Side-chain swaps in an antibody Fv against a DUF3144 domain-containing protein

The target is a DUF3144 domain-containing protein from Gammaproteobacteria.

Target sequence: MTAPKTDDDLYWDQVDAFLEQANNACDNADPGVVAAALLNAAARFNAFVVAHASLDKKEFADDVEGTTHFISGRFRDQLKAHMEDYRDHYAELIGTREHPEG

Starting Fv, numbered sequentially along each chain: VH: EVKLLESGPGLVAPSESLSITCTISGFSITNQHFSWIRQPPGKGLEWLGVIYAGGSTRFNSLFKSRLSITRDNSKSQVFLEMDSLQTDDTAMYYCAKTKTDRGVDYWGQGTSVTVSS VL: EIVMTQSPKFMSTSIGDRVNITCKATQNIKDYVTWYQQKPGQSPQALIFLAKYQATGVPARFTGSGSGTDFTLTINNVKSEDLADYFCLQFDQTPNTFGSGTKLEIK

The predicted pose of the binder on its target:
Amino acid sequence: MTAPKTDDDLYWDQVDAFLEQANNACDNADPGVVAAALLNAAARFNAFVVAHASLDKKEFADDVEGTTHFISGRFRDQLKAHMEDYRDHYAELIGTREHPEG
Amino acid sequence: EVKLLESGPGLVAPSESLSITCTISGFSITNQHFSWIRQPPGKGLEWLGVIYAGGSTRFNSLFKSRLSITRDNSKSQVFLEMDSLQTDDTAMYYCAKTKTDRGVDYWGQGTSVTVSS
Amino acid sequence: EIVMTQSPKFMSTSIGDRVNITCKATQNIKDYVTWYQQKPGQSPQALIFLAKYQATGVPARFTGSGSGTDFTLTINNVKSEDLADYFCLQFDQTPNTFGSGTKLEIK
Repeated sequence: MTAPKTDDDLYWDQVDAFLEQANNACDNADPGVVAAALLNAAARFNAFVVAHASLDKKEFADDVEGTTHFISGRFRDQLKAHMEDYRDHYAELIGTREHPEG
Repeated sequence: EVKLLESGPGLVAPSESLSITCTISGFSITNQHFSWIRQPPGKGLEWLGVIYAGGSTRFNSLFKSRLSITRDNSKSQVFLEMDSLQTDDTAMYYCAKTKTDRGVDYWGQGTSVTVSS
Repeated sequence: EIVMTQSPKFMSTSIGDRVNITCKATQNIKDYVTWYQQKPGQSPQALIFLAKYQATGVPARFTGSGSGTDFTLTINNVKSEDLADYFCLQFDQTPNTFGSGTKLEIK
């Protein structure tokens, strides 16, 4: 038997599920196109979540600028952290094959 | 009209428990988060905890063992329970609508709780 | 826990003046700060969120600035109705924590 999942475990399970779907999509599409589509889908869904949680149209409209700034900032921090992880562990994550001129 | 109204006992004896009800009107609370904050007389604000729309909670560790926060969406109510009150728990207690992108957003009127023998 | 050190504790000013109130966090909290006004006998009201965005209905003379660890609330052209306590809140981490407050008096 496994212990019940924590909220943190559920979050990472969802991240992994989205990554698995993106990786599978790369079998039939350019990774750059898949990455762009994922970014657009994330933006659309976050906008829906914010709108759904708003009291009414007025609150949502008043909050667009601040909330967009907030969500964009979180994404920027996440992207930077992952970019730095790839930089620091490049051989482990990507390898040294393909054009090894250096 | 959006309204958050706290209702509590007013006076509590030392070592007894506190129950405060926050009644919300003017909107559905199903997708909303709520925090509890208190303000001791002449002092600053203390964040007690939050209950999220999905029912999960986070508590200030200084109070975690004494606190419970629950909600009843069908009644449009959020509840604070605090055990083992002492005189330094005397404060104005607030419930507040909370947003992840700004913290505490909209405050209730507050309810005064005095802990005295 | 993140400590928010707020200054000054007390300030007496004149109508028309410019007032600066500061909060300093013990660690980088990005711009995750909200400023509140609490008039005598009232509950707090949000003024500025995310360090610089005005809450709905807040007069333009209230502005916020800063990022990282140092944050400032500025009140331009102080008016008699600005007599209040002012607080910052960090919401980067739980427990959320408030500054100790600034009491503003108007001469």

All structures here are predicted, and every change in binding is computed from them rather than measured.

Trial 1. Swapping heavy-chain phenylalanine 27 to threonine, in CDR-H1, is disfavored by the calculation. Phe27 rests against Leu55 in a target loop, and the variant has no reliable pose. A small polar side chain probably covers that leucine less well. The starting design remains the reference.

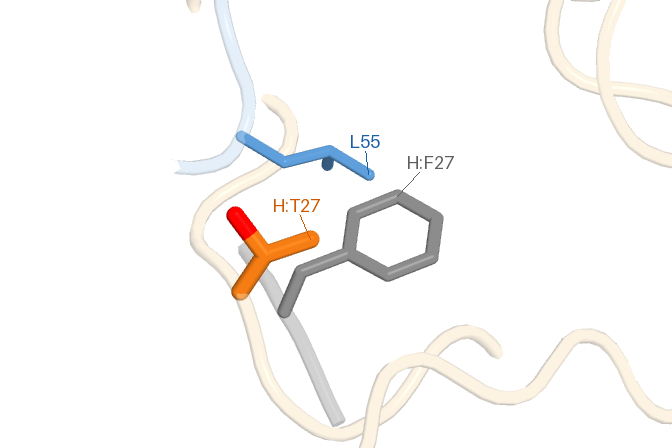
Heavy-chain phenylalanine 27 to threonine near target Leu55, with the old side chain gray, the new one orange and target residues blue. Only one of the repeated predictions is pictured each time, with dashes for its possible hydrogen bonds; the text follows the consensus of the predictions, so the two can differ.

Trial 2. Heavy-chain threonine 100 to proline and aspartate 101 to tyrosine, both in CDR-H3, come with light-chain framework phenylalanine 49 to tyrosine. The modelled interface improves. Pro100 settles against target Phe70, which threonine only grazed. Tyr101 gives up the aspartate's hydrogen bond to target Thr67, forms one to Asp63, and lies against Asp63, Thr67 and Phe70. Light-chain Tyr49 also hydrogen-bonds to target Asp63 and closes onto Gly66. Removing a negative charge near an acidic surface plausibly helps, but no swap can be credited alone. All three enter the reference.

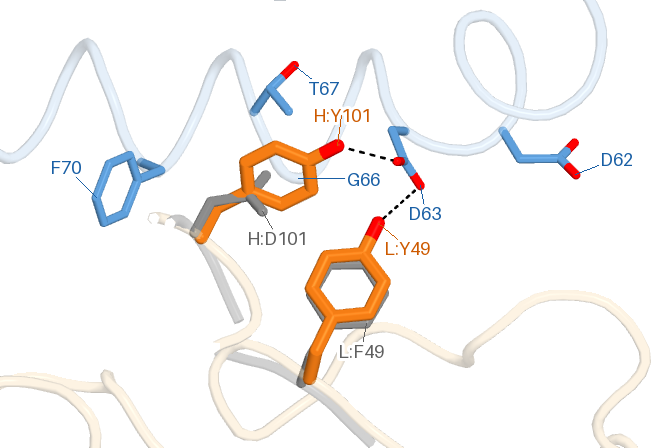
Heavy-chain aspartate 101 to tyrosine and light-chain phenylalanine 49 to tyrosine, with target Asp63, Gly66, Thr67 and Phe70.

Trial 3. With heavy-chain arginine 58 to tyrosine, proline 100 to glycine and tyrosine 101 to phenylalanine, the design is predicted to bind worse. Position 58, in CDR-H2, has no consistent target contact either way. Gly100 loses most of the contact with target Phe70, while Phe101 keeps its packing but lacks the hydroxyl that reached target Asp63. Either loss, or a more flexible loop, could be responsible. The reference stands.

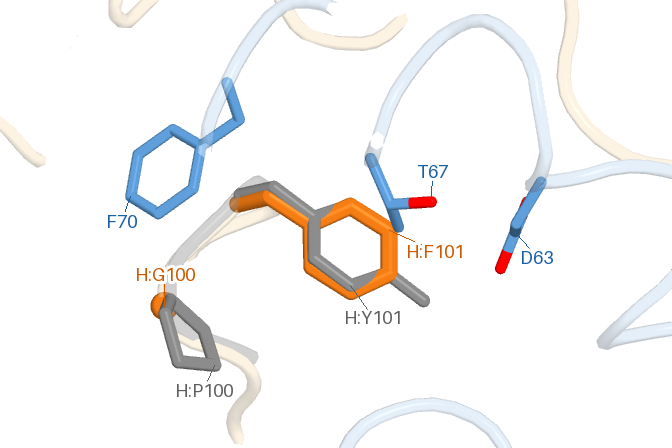
Heavy-chain tyrosine 101 to phenylalanine and proline 100 to glycine, with target Asp63, Thr67 and Phe70.

Trial 4. Light-chain tyrosine 53 to alanine, in CDR-L2, makes the modelled interaction much weaker. The tyrosine lies across target Glu65, Gly66 and His69, and the alanine variant cannot be placed with confidence. Glycine leaves an open patch on a helix, which a broad ring can cover and a methyl group presumably cannot. Tyr53 stays.

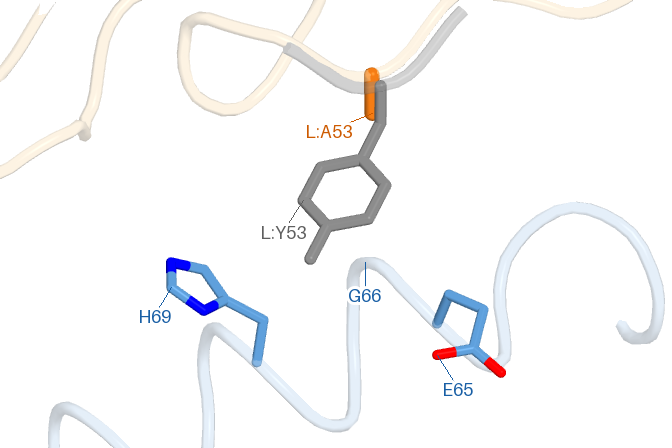
Light-chain tyrosine 53 to alanine, with target Glu65, Gly66 and His69.

Trial 5. Light-chain tyrosine 49 to glutamate and threonine 56 to serine are together disfavored by the calculation. In the reference, Tyr49 hydrogen-bonds to target Asp63 and covers Gly66, while Thr56 of CDR-L2 hydrogen-bonds to target Asp62. The variant's pose is uncertain. Repulsion between the new glutamate and those aspartates is a likely cause, though the serine may contribute. Neither swap is kept.

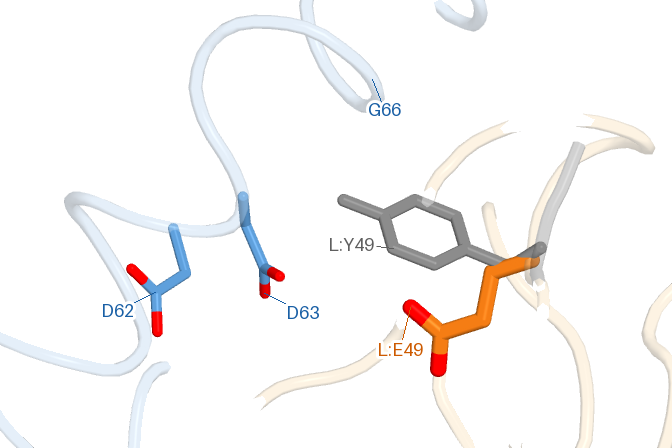
Light-chain tyrosine 49 to glutamate, with target Asp62, Asp63 and Gly66.

Trial 6. Light-chain tyrosine 53 to phenylalanine leaves the modelled interaction about the same. The ring still covers target Glu65, Gly66 and His69, and light-chain Asp31 gains packing against target His69. This suggests that the ring matters here and the hydroxyl adds little. The reference keeps tyrosine.

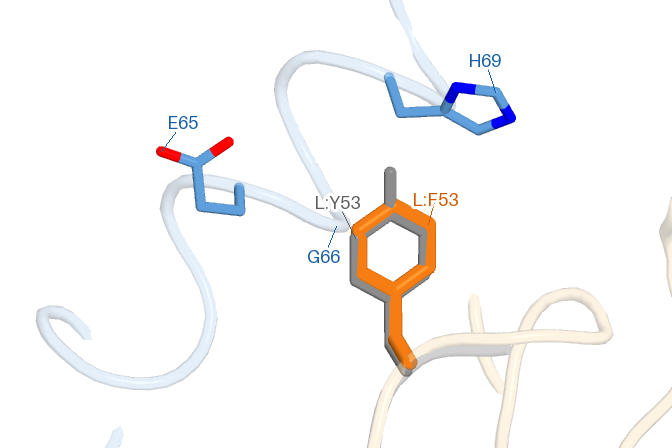
Light-chain tyrosine 53 to phenylalanine, with target Glu65, Gly66 and His69.

Trial 7. After heavy-chain arginine 102 to lysine, in CDR-H3, the design is predicted to bind better. Both side chains form a salt bridge with target Asp63, and heavy-chain Lys99 now hydrogen-bonds to the backbone of target Ala53. The slimmer lysine may let the loop settle differently while preserving the charge pair. Lys102 joins the reference.

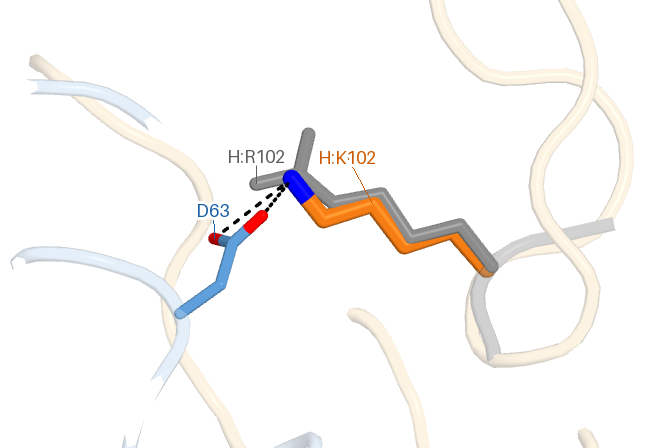
Heavy-chain arginine 102 to lysine, with target Asp63.

Trial 8. Heavy-chain tyrosine 101 to leucine causes the modelled interface to deteriorate sharply. Tyrosine hydrogen-bonds to target Asp63 and spans Asp63, Thr67 and Phe70, whereas the leucine variant finds no dependable pose. Leucine is hydrophobic too, but its shorter, branched shape seems a poor substitute for a flat ring. The swap is dropped.

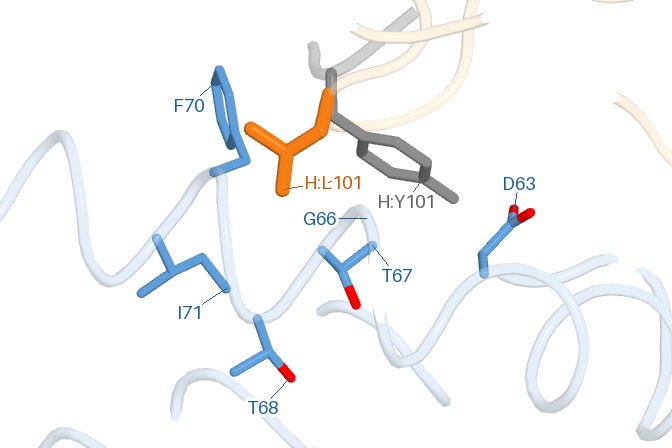
Heavy-chain tyrosine 101 to leucine, laid onto the reference pose, with target Asp63, Gly66, Thr67 and Phe70.

Trial 9. Combining heavy-chain tyrosine 101 to proline with aspartate 105 to glutamate, also in CDR-H3, makes the modelled interaction weaker. Pro101 reaches only target Phe70. Asp105 already sits near the like-charged target Glu59, and glutamate approaches Asp63 as well. Heavy-chain Lys99 trades its bond to the target's Ala53 backbone for a salt bridge with Asp63, and heavy-chain Tyr106 meets target Leu55. Lost packing and added repulsion may both outweigh those gains. The reference is unchanged.

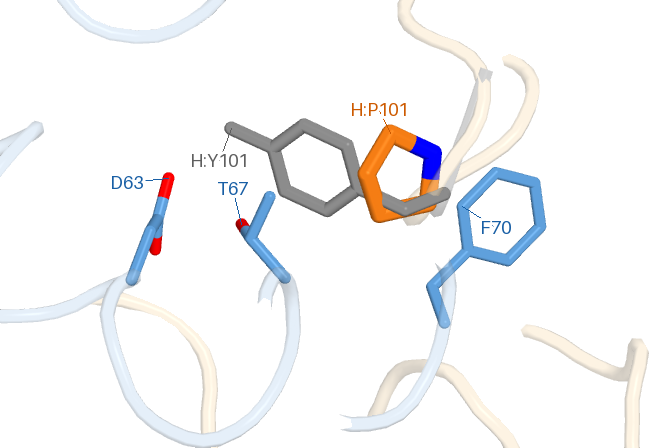
Heavy-chain tyrosine 101 to proline, with target Asp63, Thr67 and Phe70.

Trial 10. Heavy-chain lysine 97 to valine, in CDR-H3, and tyrosine 101 to histidine are together about neutral in the calculation. Val97 loses the lysine's salt bridge to target Glu59 and its contact with Leu55. His101 lets go of target Asp63 but keeps an aromatic ring against Thr67 and Phe70, which may be what that position chiefly needs. The contacts do not explain why the losses cost so little. Neither swap is carried forward.

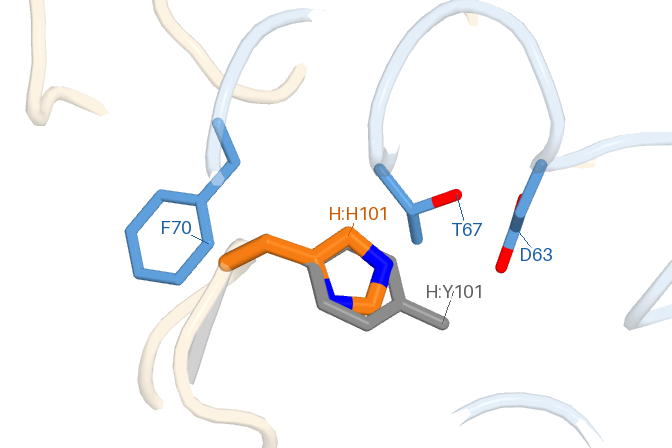
Heavy-chain tyrosine 101 to histidine, with target Asp63, Thr67 and Phe70.

Trial 11. On its own, heavy-chain aspartate 105 to glutamate is predicted to bind worse. The longer side chain brings its negative charge near target Asp63 as well as Glu59. Light-chain Lys30 gains a salt bridge to target Asp77, but the added repulsion appears to dominate. This swap could therefore explain at least part of trial 9. Asp105 stays.

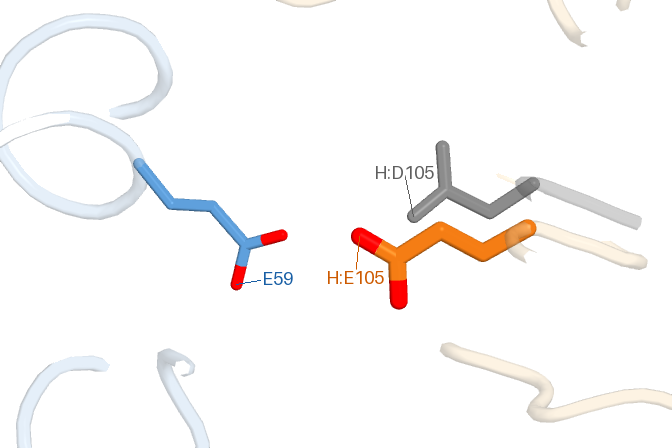
Heavy-chain aspartate 105 to glutamate, with target Glu59.

Trial 12. Heavy-chain asparagine 31 to phenylalanine, in CDR-H1, makes the modelled interaction stronger. Phenylalanine loses the asparagine's hydrogen bond to target His52 but still presses against that residue. On the heavy chain, Val2 now touches target Leu55, and Gln32 and Lys97 hydrogen-bond to the backbone of target His52 and Ala53, respectively. Meanwhile heavy-chain Lys99 loses its bond to target Ala53, and Tyr101 leaves target Asp63. The gain probably reflects both ring packing and this wider reseating. Phe31 enters the reference.

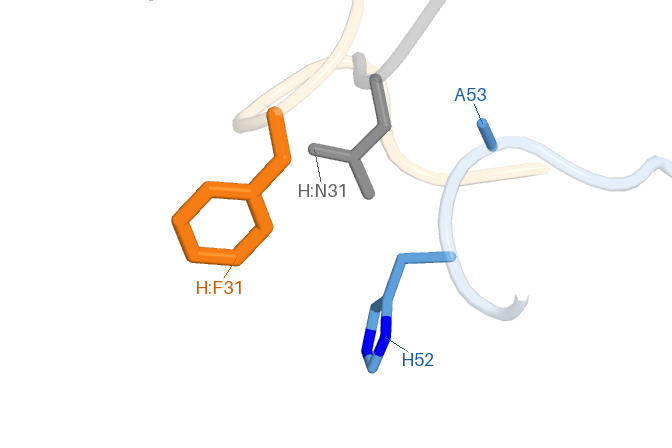
Heavy-chain asparagine 31 to phenylalanine, with target His52 and Ala53.

Trial 13. Heavy-chain phenylalanine 27 to isoleucine, together with lysine 99 to threonine in CDR-H3, is favored by the calculation. By now Phe27 has no consistent target contact, unlike in trial 1, and isoleucine merely brushes target Ser54 and Leu55. Thr99 gives up the lysine's contact with target Ala53 and its salt bridge to Glu59. Heavy-chain Phe31 extends onto target Phe48, while light-chain Leu50 slips off target Gly66. The new aromatic contact may help, but the swapped residues' own contacts do not explain the gain. Both swaps join the reference.

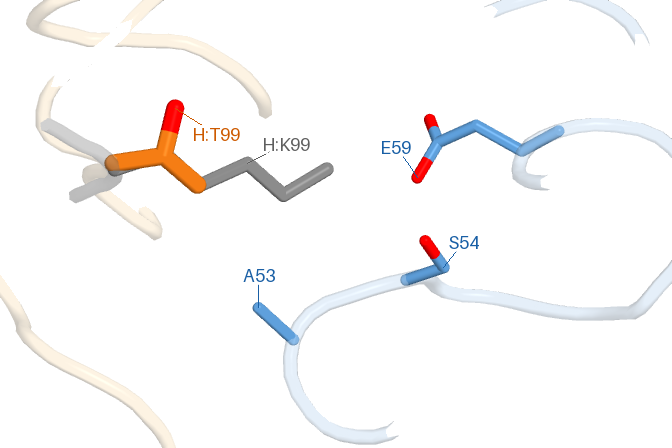
Heavy-chain lysine 99 to threonine, with target Ala53, Ser54 and Glu59.

Trial 14. Heavy-chain phenylalanine 31 to tyrosine and tyrosine 101 to isoleucine come with light-chain tyrosine 53 to phenylalanine, and the modelled interface deteriorates. Tyr31 keeps target His52 but loses Phe48. Ile101 keeps target Thr67 and Phe70 but misses Val50, which the tyrosine now reaches. Light-chain Phe53 retains its contacts and was neutral in trial 6, so suspicion falls on the heavy-chain swaps. None is kept.

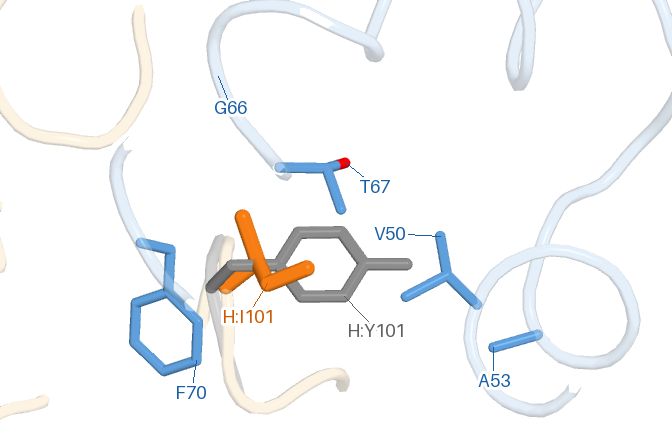
Heavy-chain tyrosine 101 to isoleucine, with target Val50, Thr67 and Phe70.

Trial 15. With light-chain tyrosine 53 to leucine, the design is predicted to bind far worse. Leucine loses target Glu65 and His69 and only skims Gly66. Light-chain Leu50 regains target Gly66, but light-chain Tyr49 stops packing against target Asp63 and Gly66. Taken with the alanine and phenylalanine results, this points to a need for a flat aromatic face. The reference keeps Tyr53.

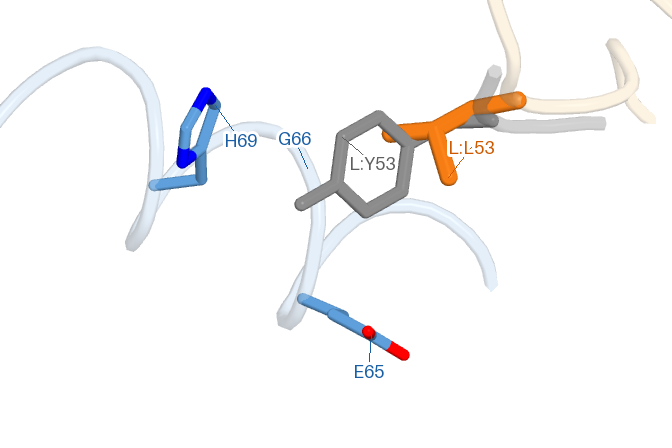
Light-chain tyrosine 53 to leucine, with target Glu65, Gly66 and His69.

Trial 16. Heavy-chain tyrosine 101 to leucine, tried on the current reference, is again strongly disfavored by the calculation. Leucine touches target Asp63 and Phe70 but loses Val50 and Thr67, and light-chain Tyr49 loses its packing against target Asp63. Tyr101 no longer hydrogen-bonds to that aspartate in this reference, so the penalty more likely comes from shape and reach. Tyr101 stays.

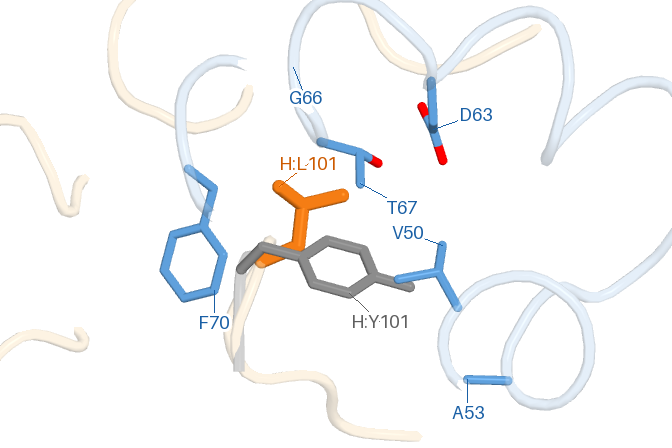
Heavy-chain tyrosine 101 to leucine, with target Val50, Asp63, Thr67 and Phe70.

Trial 17. Light-chain tyrosine 32 to leucine, in CDR-L1, leaves predicted binding essentially unchanged. Either side chain rests against target Phe70, so ordinary hydrophobic contact appears sufficient here. The reference retains tyrosine.

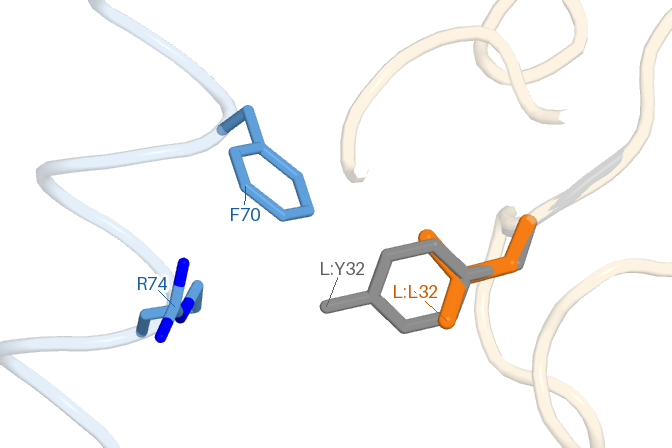
Light-chain tyrosine 32 to leucine, with target Phe70 and Arg74.

The best design is the reference set in trial 13, which has a confidently modelled interface and is predicted to bind far better than the start. It carries heavy-chain Ile27, Phe31, Thr99, Pro100, Tyr101 and Lys102, and light-chain Tyr49.

Final sequences: VH: EVKLLESGPGLVAPSESLSITCTISGISITFQHFSWIRQPPGKGLEWLGVIYAGGSTRFNSLFKSRLSITRDNSKSQVFLEMDSLQTDDTAMYYCAKTTPYKGVDYWGQGTSVTVSS VL: EIVMTQSPKFMSTSIGDRVNITCKATQNIKDYVTWYQQKPGQSPQALIYLAKYQATGVPARFTGSGSGTDFTLTINNVKSEDLADYFCLQFDQTPNTFGSGTKLEIK

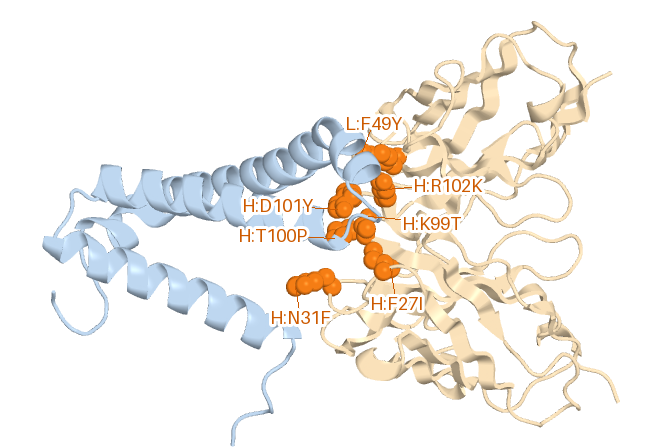
The whole final complex, with the target pale blue, the binder pale orange and side chains that differ from the start as orange spheres.

Against this target, the predictions favor well-placed aromatic rings. Light-chain 53 needs tyrosine or phenylalanine over target Glu65, Gly66 and His69. Heavy-chain 101 does well with tyrosine against target Val50, Thr67 and Phe70, and may tolerate histidine. Heavy-chain 31 benefits from phenylalanine beside target Phe48 and His52. Target Phe70 is further enclosed by heavy-chain Pro100 and light-chain Leu50 and Tyr32, the last of which can be leucine.

For the target's acidic patch of Glu59, Asp62 and Asp63, the favored design supplies positive charge from heavy-chain Lys102 and hydrogen bonds from light-chain Tyr49 and Thr56. Not every salt bridge is needed, since the design improves in a trial that removes heavy-chain Lys99. The predictions argue against leucine at heavy-chain 101, against alanine or leucine at light-chain 53, and against bringing negative charge closer to the acidic patch, as glutamate does at heavy-chain 105 and probably at light-chain 49.